The target is a PH domain-containing protein from Enterobacteriaceae, possibly one domain of it: MTAINIPELYGRDFLVNFDTVKYIQVSDNEDCGDLIITFTDESRLVISVGLDRDEALGWLESIYRVLAPAAFTSKNKLWR

The starting binder is an antibody Fv: VH: EVQLVESGGGLIQPGGSLRLSCAASGLPIRLNEFSWVRQAPGKGLEWVSVLYLFGNTNYAGSVKGRFTISRDNSKNTLYLQMNSLRAEDTAVYYCARVRYMGAMDVWGQGTTVTVSS VL: DIQMTQSPSSLSASVGDRVTITCRASQSVDDRLNWYQQKPGKAPKLLIYAASRLQSGVPSRFSGSGSGTDFTLTISSLQPEDFATYYCQQSGFFSPWTFGPGTKVDIK

Computed backbone of the complex, before any changes:
């Protein structure tokens, strides 16, 4: 089980089991700092991790870096 | 107001050890990423180390195995432990908050380390 | 490791001039390229991140462009406070990270 603690801005910490995460999205709205997590059962969790899109994207980078195996390199994989 | 303040620099002999501190205010060390960057007298910037959000670290090849970046969340302080110091480690050492795209948007004032006999 | 070069290494310019500084990476860094300004005795200051995004509080006369290996910082109308050294920095998704050697901008 890969569990990652994601703190909500002005709220609760979420301990998320990434074995059950299908994908994560960040809003196109520059003033929205949400992570939108879709699980393999199609349920969704929205966690506000910051005040703007850059803070959400920073969190997404950090999550990906923890999950990426040591064999991944920048030339092999980038997310959109 | 966000502020980073480095301390712990000084004069040290080659082979010696020194620990730099970077005290943060206005942002929690626990929820942010940080980097150390140094600048030798009259030279450009040199990246030294990064502490990623979830505790992973990396180092420039020139300091790997000798320097250790760490944090103490209860003191809201970042550290750089420097061992086996060499003359070429002489520099001003800055700590910086790392943001999306590895951009360093908040810097301390720097602390000076001089390694000399 | 990714080597960074900057051109020119120094330049002299007058207030009001358009100044262009280039940065080249030894391999593609996509848009993971940041620009910093540093004045003597001071810490660096972030100007541009992600190749072209202006940092909050930075004057709009600063702009960045490029992707892959070739990047440009432009100051559209040089002001007296812009005399400084400018550094690019690649921030590839995986470190190590690298600064360019810097470009010094002096008063003519």
């Amino acid at each position: 089980m890969t569990a990652i603690n994601i703190p909500e801005l002005y709220g609760r910490d979420f301990l998320v089991n990434f074995d059950t995460v299908k994908y994560i999205q960040v809003s196109d709205n520059e003033d929205c700092g949400d992570l939108i997590i879709t699980f393999t059962d199609e349920s969704r969790l929205v966690i506000s991790v910051g005040l703007d899109r850059d803070e959400a994207l920073g969190w997404l980078e950090s999550i990906y870096r923890v999950l990426a195996p040591a064999a991944f390199t920048s030339k092999n994989k980038l997310w959109r | 107001e966000v502020q980073l303040v480095e301390s712990g620099g000084g004069l040290i002999q080659p082979g010696g050890s020194l620990r730099l501190s970077c005290a943060a205010s206005g942002l929690p060390i626990r929820l942010n990423e940080f980097s150390w960057v140094r600048q030798a007298p009259g030279k450009g910037l040199e990246w030294v180390s990064v502490l990623y959000l979830f505790g992973n670290t990396n180092y420039a090849g020139s300091v790997k195995g000798r320097f250790t970046i760490s944090r103490d969340n209860s003191k809201n302080t970042l550290y750089l432990q420097m061992n086996s110091l060499r003359a070429e480690d002489t520099a001003v050492y800055y700590c910086a908050r790392v943001r999306y795209m590895g951009a360093m948007d908040v810097w301390g004032q720097g602390t000076t380390v001089t390694v000399s006999s | 490791d990714i080597q960074m070069t900057q051109s020119p290494s120094s330049l002299s310019a007058s207030v009001g001039d358009r100044v262009t500084i280039t940065c080249r990476a030894s391999q593609s860094v996509d848009d993971r390229l940041n620009w910093y300004q540093q004045k003597p005795g001071k810490a660096p200051k972030l100007l541009i991140y992600a190749a072209s995004r202006l940092q909050s509080g930075v004057p709009s006369r600063f702009s960045g462009s490029g992707s892959g290996t070739d990047f440009t910082l432009t100051i559209s109308s040089l002001q007296p406070e812009d005399f400084a050294t400018y550094y690019c920095q690649q921030s590839g998704f995986f470190s190590p990270w690298t600064f360019g050697p810097g470009t010094k901008v002096d008063i003519k």

The site is largely helical. Between target R53 and V66, it offers acidic D54, E55 and E61, basic R65, and nonpolar surface around W59, I63 and V66. Target I4, P7, L9, D13, F72 and R80 contribute from neighbouring strands and loops. Binder residues are marked HC (heavy chain) or LC (light chain) and numbered sequentially along each chain; unmarked residues belong to the target. All structures and effects described here are computed predictions, not measurements.

## Variant 1: HC 33 and LC 93

Relative to the running best, here the starting design, E to K at HC position 33 with F to D at LC position 93 weakens the predicted interaction. Originally, HC E33 hydrogen bonds to S62, while LC F93 lies against E61, Y64, R65 and W79. The variant cannot be placed reliably on the target, so its contacts are unknown. Either the charge reversal or the new acid near E61 could be responsible.

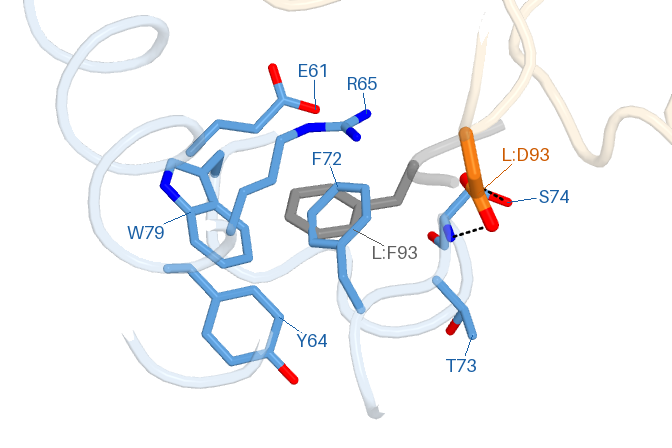
F to D at LC position 93 near target E61, Y64, R65 and W79, with the old side chain gray, the new one orange and target residues blue. In every panel, a dashed line is a polar contact in that particular model; the text follows the consensus of the predictions, so the two can differ.

## Variant 2: HC 56 and LC 93

Pairing N to P at HC position 56 with F to Y at LC position 93 gives a computed result about equivalent to the running best. HC N56 has no lasting contact, and proline only grazes V66. The tyrosine leaves the phenylalanine's partners for F72, which may compensate. Neither edit is kept.

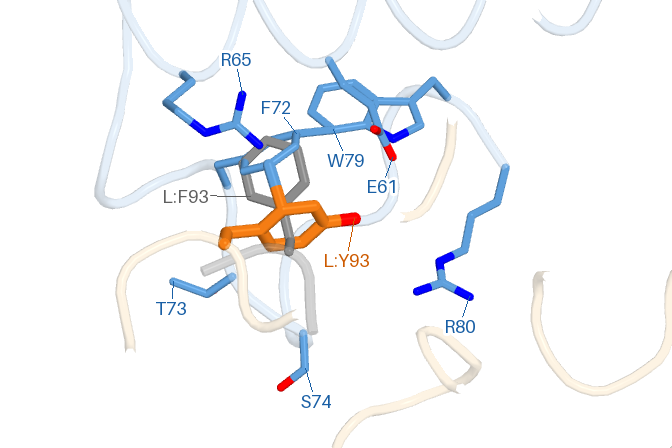
F to Y at LC position 93, with target E61, R65, F72 and W79.

## Variant 3: LC 32

With R to L at LC position 32, the predicted association seems to deteriorate. This CDR-L1 arginine forms a salt bridge with E61, despite lying near the like charge of R65. Leucine makes no stable contact, and HC Y100 also loses E61 while LC Y49 loses D54. The bridge appears to outweigh the repulsion, so arginine stays.

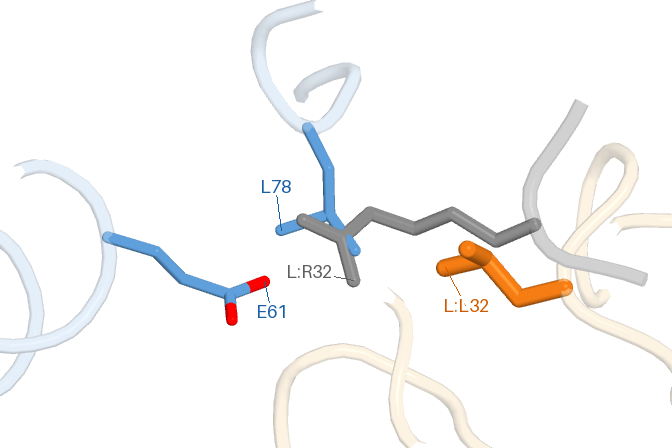
R to L at LC position 32, with target E61 and L78.

## Variant 4: LC 94

Relative to the running best, F to Q at LC position 94 leaves the modelled interaction neither stronger nor weaker. Packing on F72 gives way to a hydrogen bond with the P69 backbone. Elsewhere, LC D30 reaches S74, LC D31 pairs with K77, and HC Y100 meets W79. These gains plausibly offset the lost ring, but the edit is not adopted.

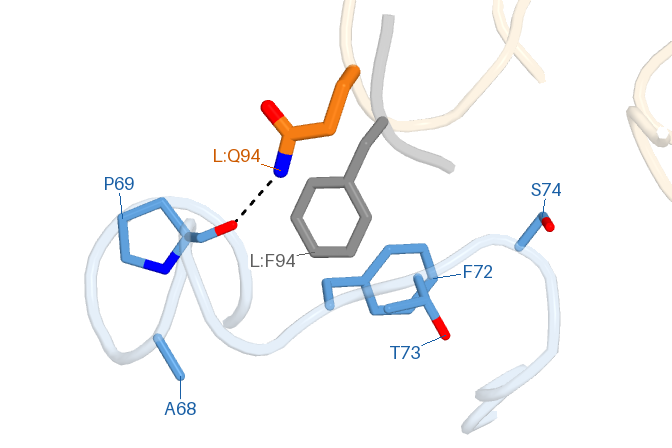
F to Q at LC position 94, with target P69, F72 and S74.

## Variant 5: HC 99 and LC 93

The combination of R to K at HC position 99 and F to L at LC position 93 is predicted to bind better than the running best. In CDR-H3, the salt bridge at HC 99 moves from D52 to D54. In CDR-L3, leucine preserves the packing on E61 and Y64 and the backbone hydrogen bond to R65, and touches L78 instead of W79.

HC E33 also gains a salt bridge with R65, HC M101 a backbone hydrogen bond to E61, and LC F94 packing on R65. The smaller side chains may let the loops settle against the helix, although their contributions cannot be separated. Both edits enter the running best.

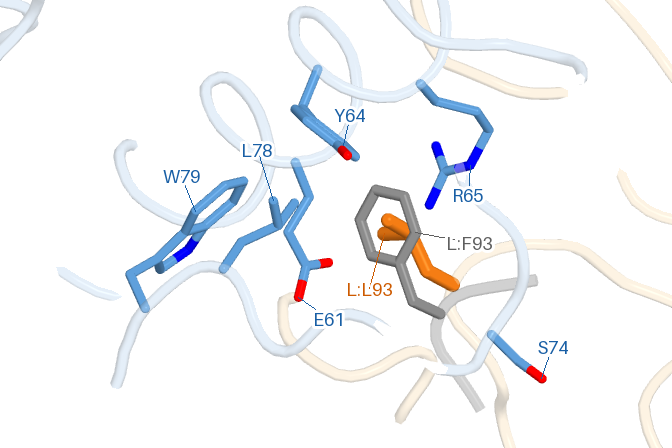
F to L at LC position 93, with target E61, Y64, R65, L78 and W79.

## Variant 6: HC 101

With M to H at HC position 101, modelled binding appears to decline. The backbone hydrogen bond to E61 dwindles to a glancing contact, and LC Y49 and LC F94 lose packing on D54 and P69, respectively. A rigid ring may disturb a loop position that flexible methionine allows. The edit is discarded.

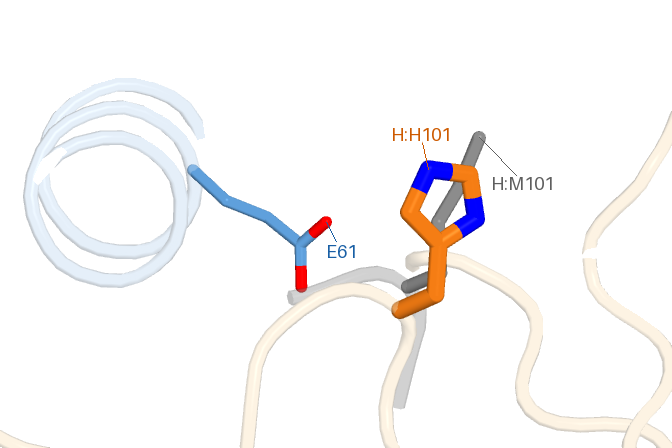
M to H at HC position 101, beside target E61.

## Variant 7: HC 52 and HC 56

Relative to the running best, Y to F at HC position 52 with N to V at HC position 56 strengthens the predicted interaction. Both lie in CDR-H2. The ring at HC 52 rests on R65 with or without its hydroxyl, and valine brushes R65 and V66 where asparagine brushed only R65. HC E33 loses its bridge to R65, so the contacts offer little explanation. Less polar groups may suit the surface around V66. The pair is carried forward.

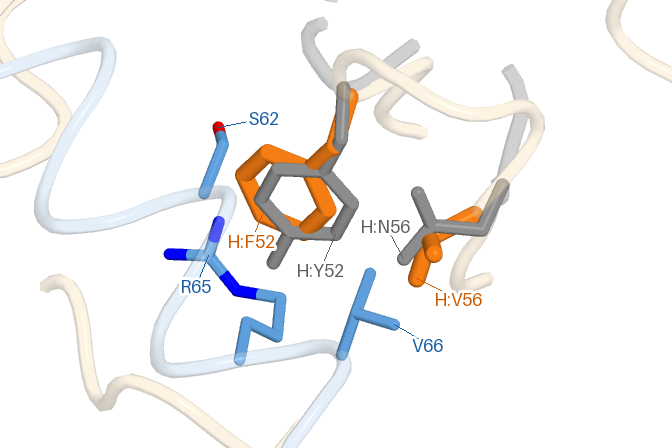
Y to F at HC position 52 and N to V at HC position 56, with target S62, R65 and V66.

## Variant 8: HC 54 and LC 93

The variant carrying F to L at HC position 54 and L to I at LC position 93 is computed to match the running best. At HC 54, leucine covers the same patch as phenylalanine: I4, W59, S62, I63 and V66. Isoleucine keeps the backbone bond to R65 and packs on Y64, while HC V56 settles against R65. The patch seems to accept nonpolar bulk without requiring a ring. Neither edit is retained.

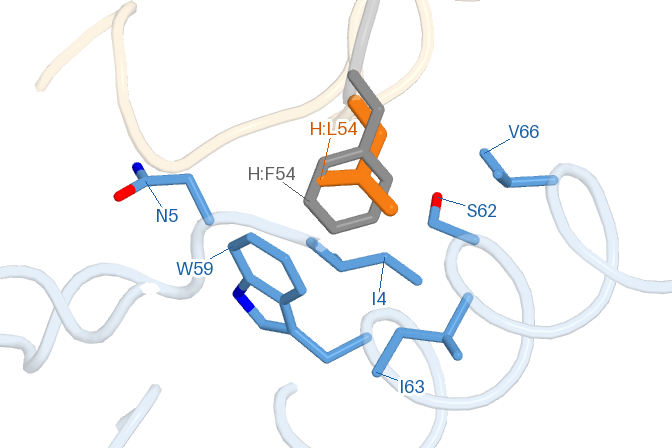
F to L at HC position 54, with target I4, W59, S62, I63 and V66.

## Variant 9: HC 31

With L to W at HC position 31, the predicted association seems to hold. This CDR-H1 leucine sits on P7, and tryptophan extends the contact to W59. There is evidently room for a larger residue, but the added contact brings no clear benefit and leucine remains.

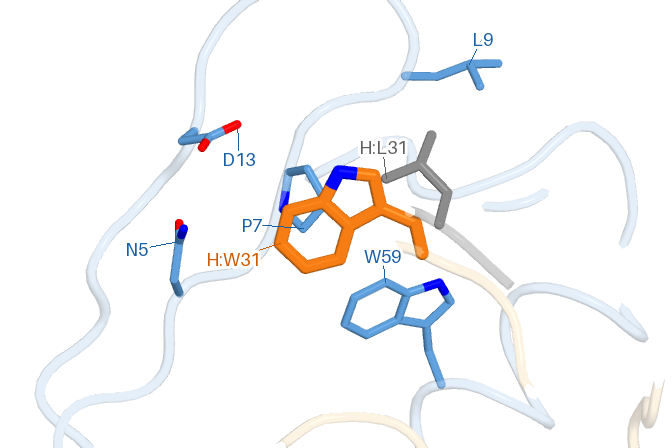
L to W at HC position 31, with target P7, L9 and W59.

## Variant 10: HC 31

Relative to the running best, L to F at HC position 31 makes little difference to the modelled interaction. Phenylalanine spreads from P7 onto E8, L9 and W59, and adds a backbone hydrogen bond to W59. The contacts do not explain why this wider footprint earns nothing, and the edit is set aside.

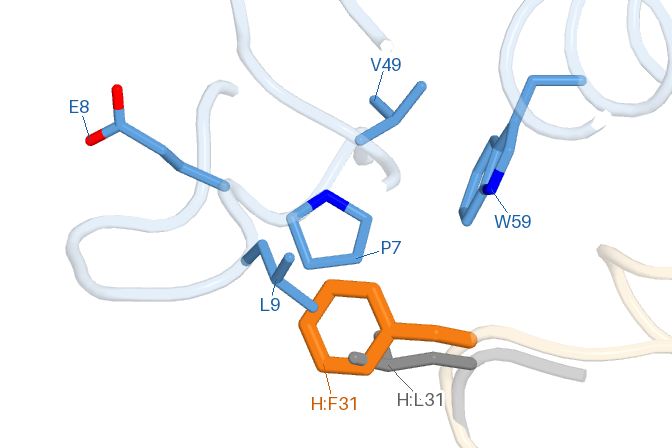
L to F at HC position 31, with target P7, E8, L9 and W59.

## Variant 11: HC 30

For R to I at HC position 30, predicted binding is worse than for the running best. Arginine both packs on P7 and forms a salt bridge with D13. Isoleucine preserves only the packing, and a new contact between HC L31 and W59 does not make up the difference. The charge pair is probably what matters, and arginine is kept.

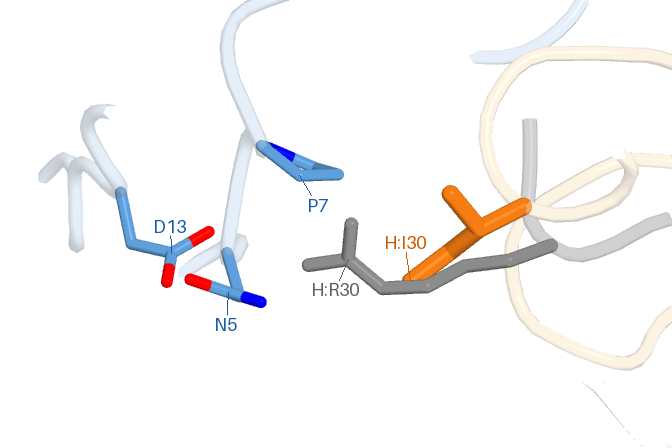
R to I at HC position 30, with target N5, P7 and D13.

## Variant 12: LC 32

With R to L at LC position 32, now in the updated background, the predicted association deteriorates sharply. Again the E61 bridge disappears and leucine finds no partner. LC Y49 stops packing on D54, and LC F94 on A68. Losses at a distance in both backgrounds suggest that this arginine helps seat the light chain. The edit is rejected.

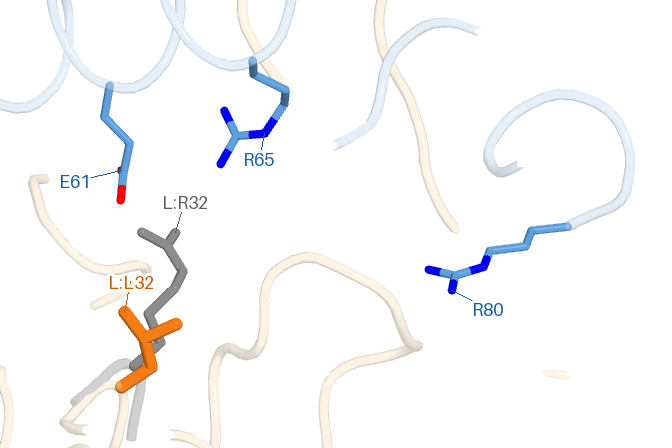
R to L at LC position 32, with target E61, R65 and R80.

## Variant 13: HC 53

Relative to the running best, L to H at HC position 53 makes the computed interaction stronger. Both side chains pack on W59 and S62, so the contacts alone do not account for the gain. A flat, partly polar imidazole may suit an indole and a hydroxyl better than leucine does. Histidine joins the running best.

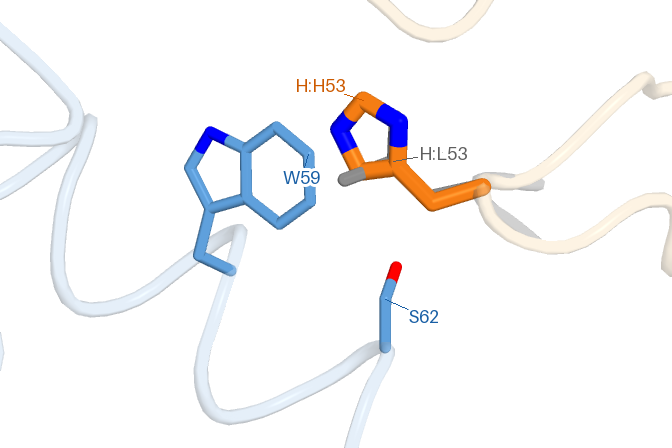
L to H at HC position 53, with target W59 and S62.

## Variant 14: HC 31

In this new background, L to F at HC position 31 is predicted to be roughly equivalent to the running best. Leucine already reaches P7 and L9, and phenylalanine adds E8. HC H53 gains a hydrogen bond to W59, while HC F54 packs on I6 and HC K99 on D54. Leucine may already supply the useful packing, and it stays.

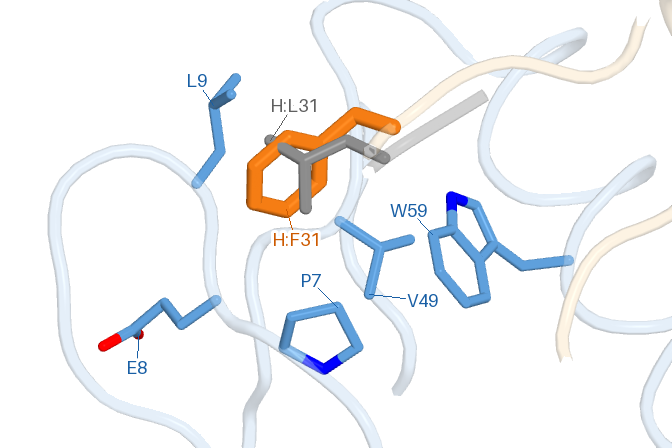
L to F at HC position 31, beside target P7, E8, L9 and W59.

## Variant 15: LC 53

With R to K at LC position 53, modelled binding appears steady. In CDR-L2, lysine loses the salt bridge to D54 and remains near the like charge of target R53. That bridge seems dispensable, perhaps because HC K99 also pairs with D54. The running best is unchanged.

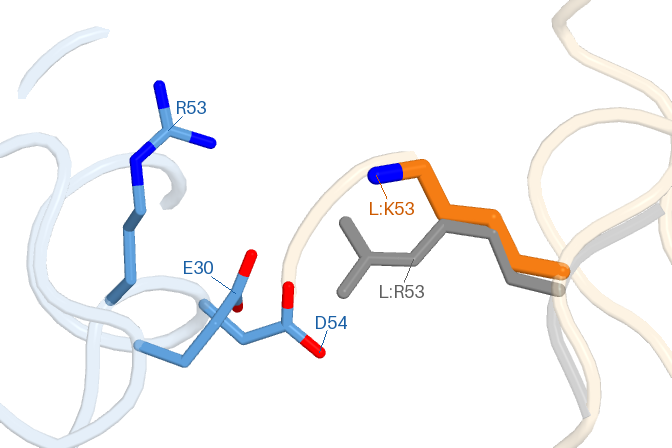
R to K at LC position 53, with target E30, R53 and D54.

## Variant 16: LC 94

Relative to the running best, F to R at LC position 94 weakens the predicted interaction. Phenylalanine now packs on Y64, R65 and F72, whereas arginine keeps only F72, and LC L93 loses its backbone bond to R65. Since neutral glutamine is tolerated in the starting background, positive charge near R65 may matter more than the missing ring. The edit is dropped.

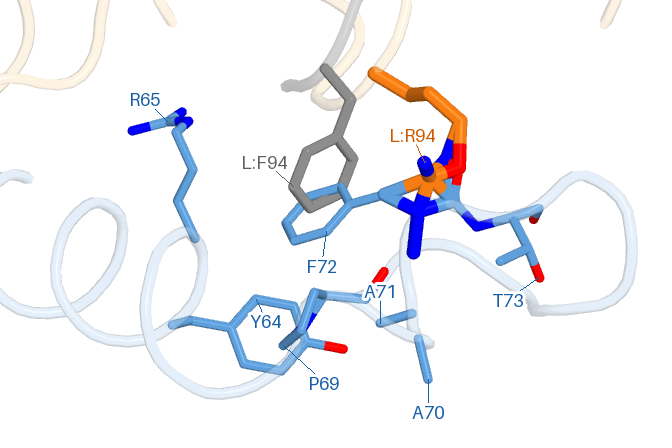
F to R at LC position 94, with target Y64, R65 and F72.

## Variant 17: HC 31 and LC 31

Combining L to F at HC position 31 with D to S at LC position 31 is computed to perform about as well as the running best. Phenylalanine again adds E8, and HC R30 gains packing on P7. Serine gives up the aspartate's salt bridge with R80 and makes no replacement contact. Because the HC edit is neutral alone, that bridge probably contributes little. Neither edit is kept.

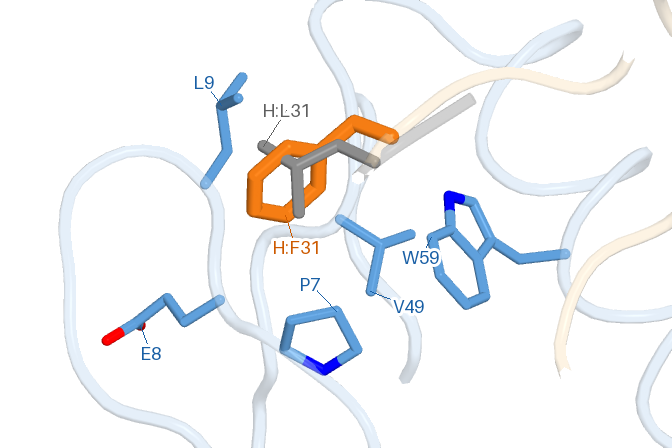
L to F at HC position 31, near target P7, E8, L9 and W59.

## The resulting design

The overall best is variant 13: VH: EVQLVESGGGLIQPGGSLRLSCAASGLPIRLNEFSWVRQAPGKGLEWVSVLFHFGVTNYAGSVKGRFTISRDNSKNTLYLQMNSLRAEDTAVYYCARVKYMGAMDVWGQGTTVTVSS VL: DIQMTQSPSSLSASVGDRVTITCRASQSVDDRLNWYQQKPGKAPKLLIYAASRLQSGVPSRFSGSGSGTDFTLTISSLQPEDFATYYCQQSGLFSPWTFGPGTKVDIK

It carries Y to F at position 52, L to H at position 53, N to V at position 56 and R to K at position 99 in the HC, and F to L at position 93 in the LC. Its interface is modelled with confidence, and its predicted binding is far better than that of the start.

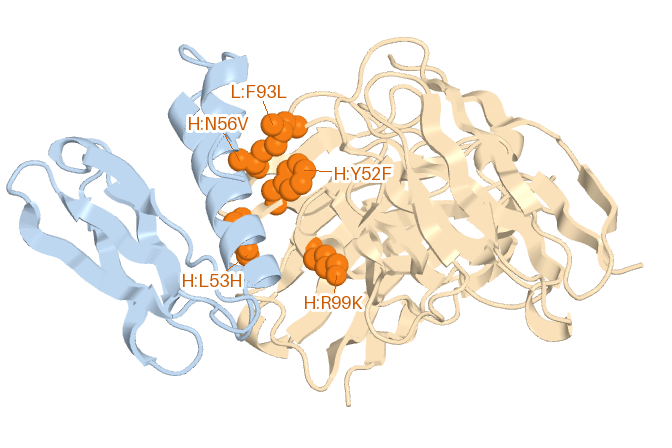
The final complex, with the target pale blue, the binder pale orange and side chains that differ from the start as orange spheres.

## What this target wants

The predictions favor basic side chains facing the target's acids: arginine at LC 32 for E61, arginine at HC 30 for D13, and, as part of a paired edit, lysine at HC 99 for D54. The bridges from LC 53 and LC 31 appear less important.

Around W59, S62, R65 and V66, they favor a mostly nonpolar CDR-H2, with histidine at HC 53, phenylalanine or leucine at HC 54, and phenylalanine at HC 52 together with valine at HC 56. Leucine or isoleucine suits LC 93 against Y64, an uncharged residue suits LC 94, and methionine at HC 101 preserves the backbone bond to E61.

They disfavor replacing either anchoring arginine with an aliphatic residue, placing histidine at HC 101 or arginine at LC 94, and combining lysine at HC 33 with aspartate at LC 93. Extra bulk at HC 31 adds contacts but no predicted affinity.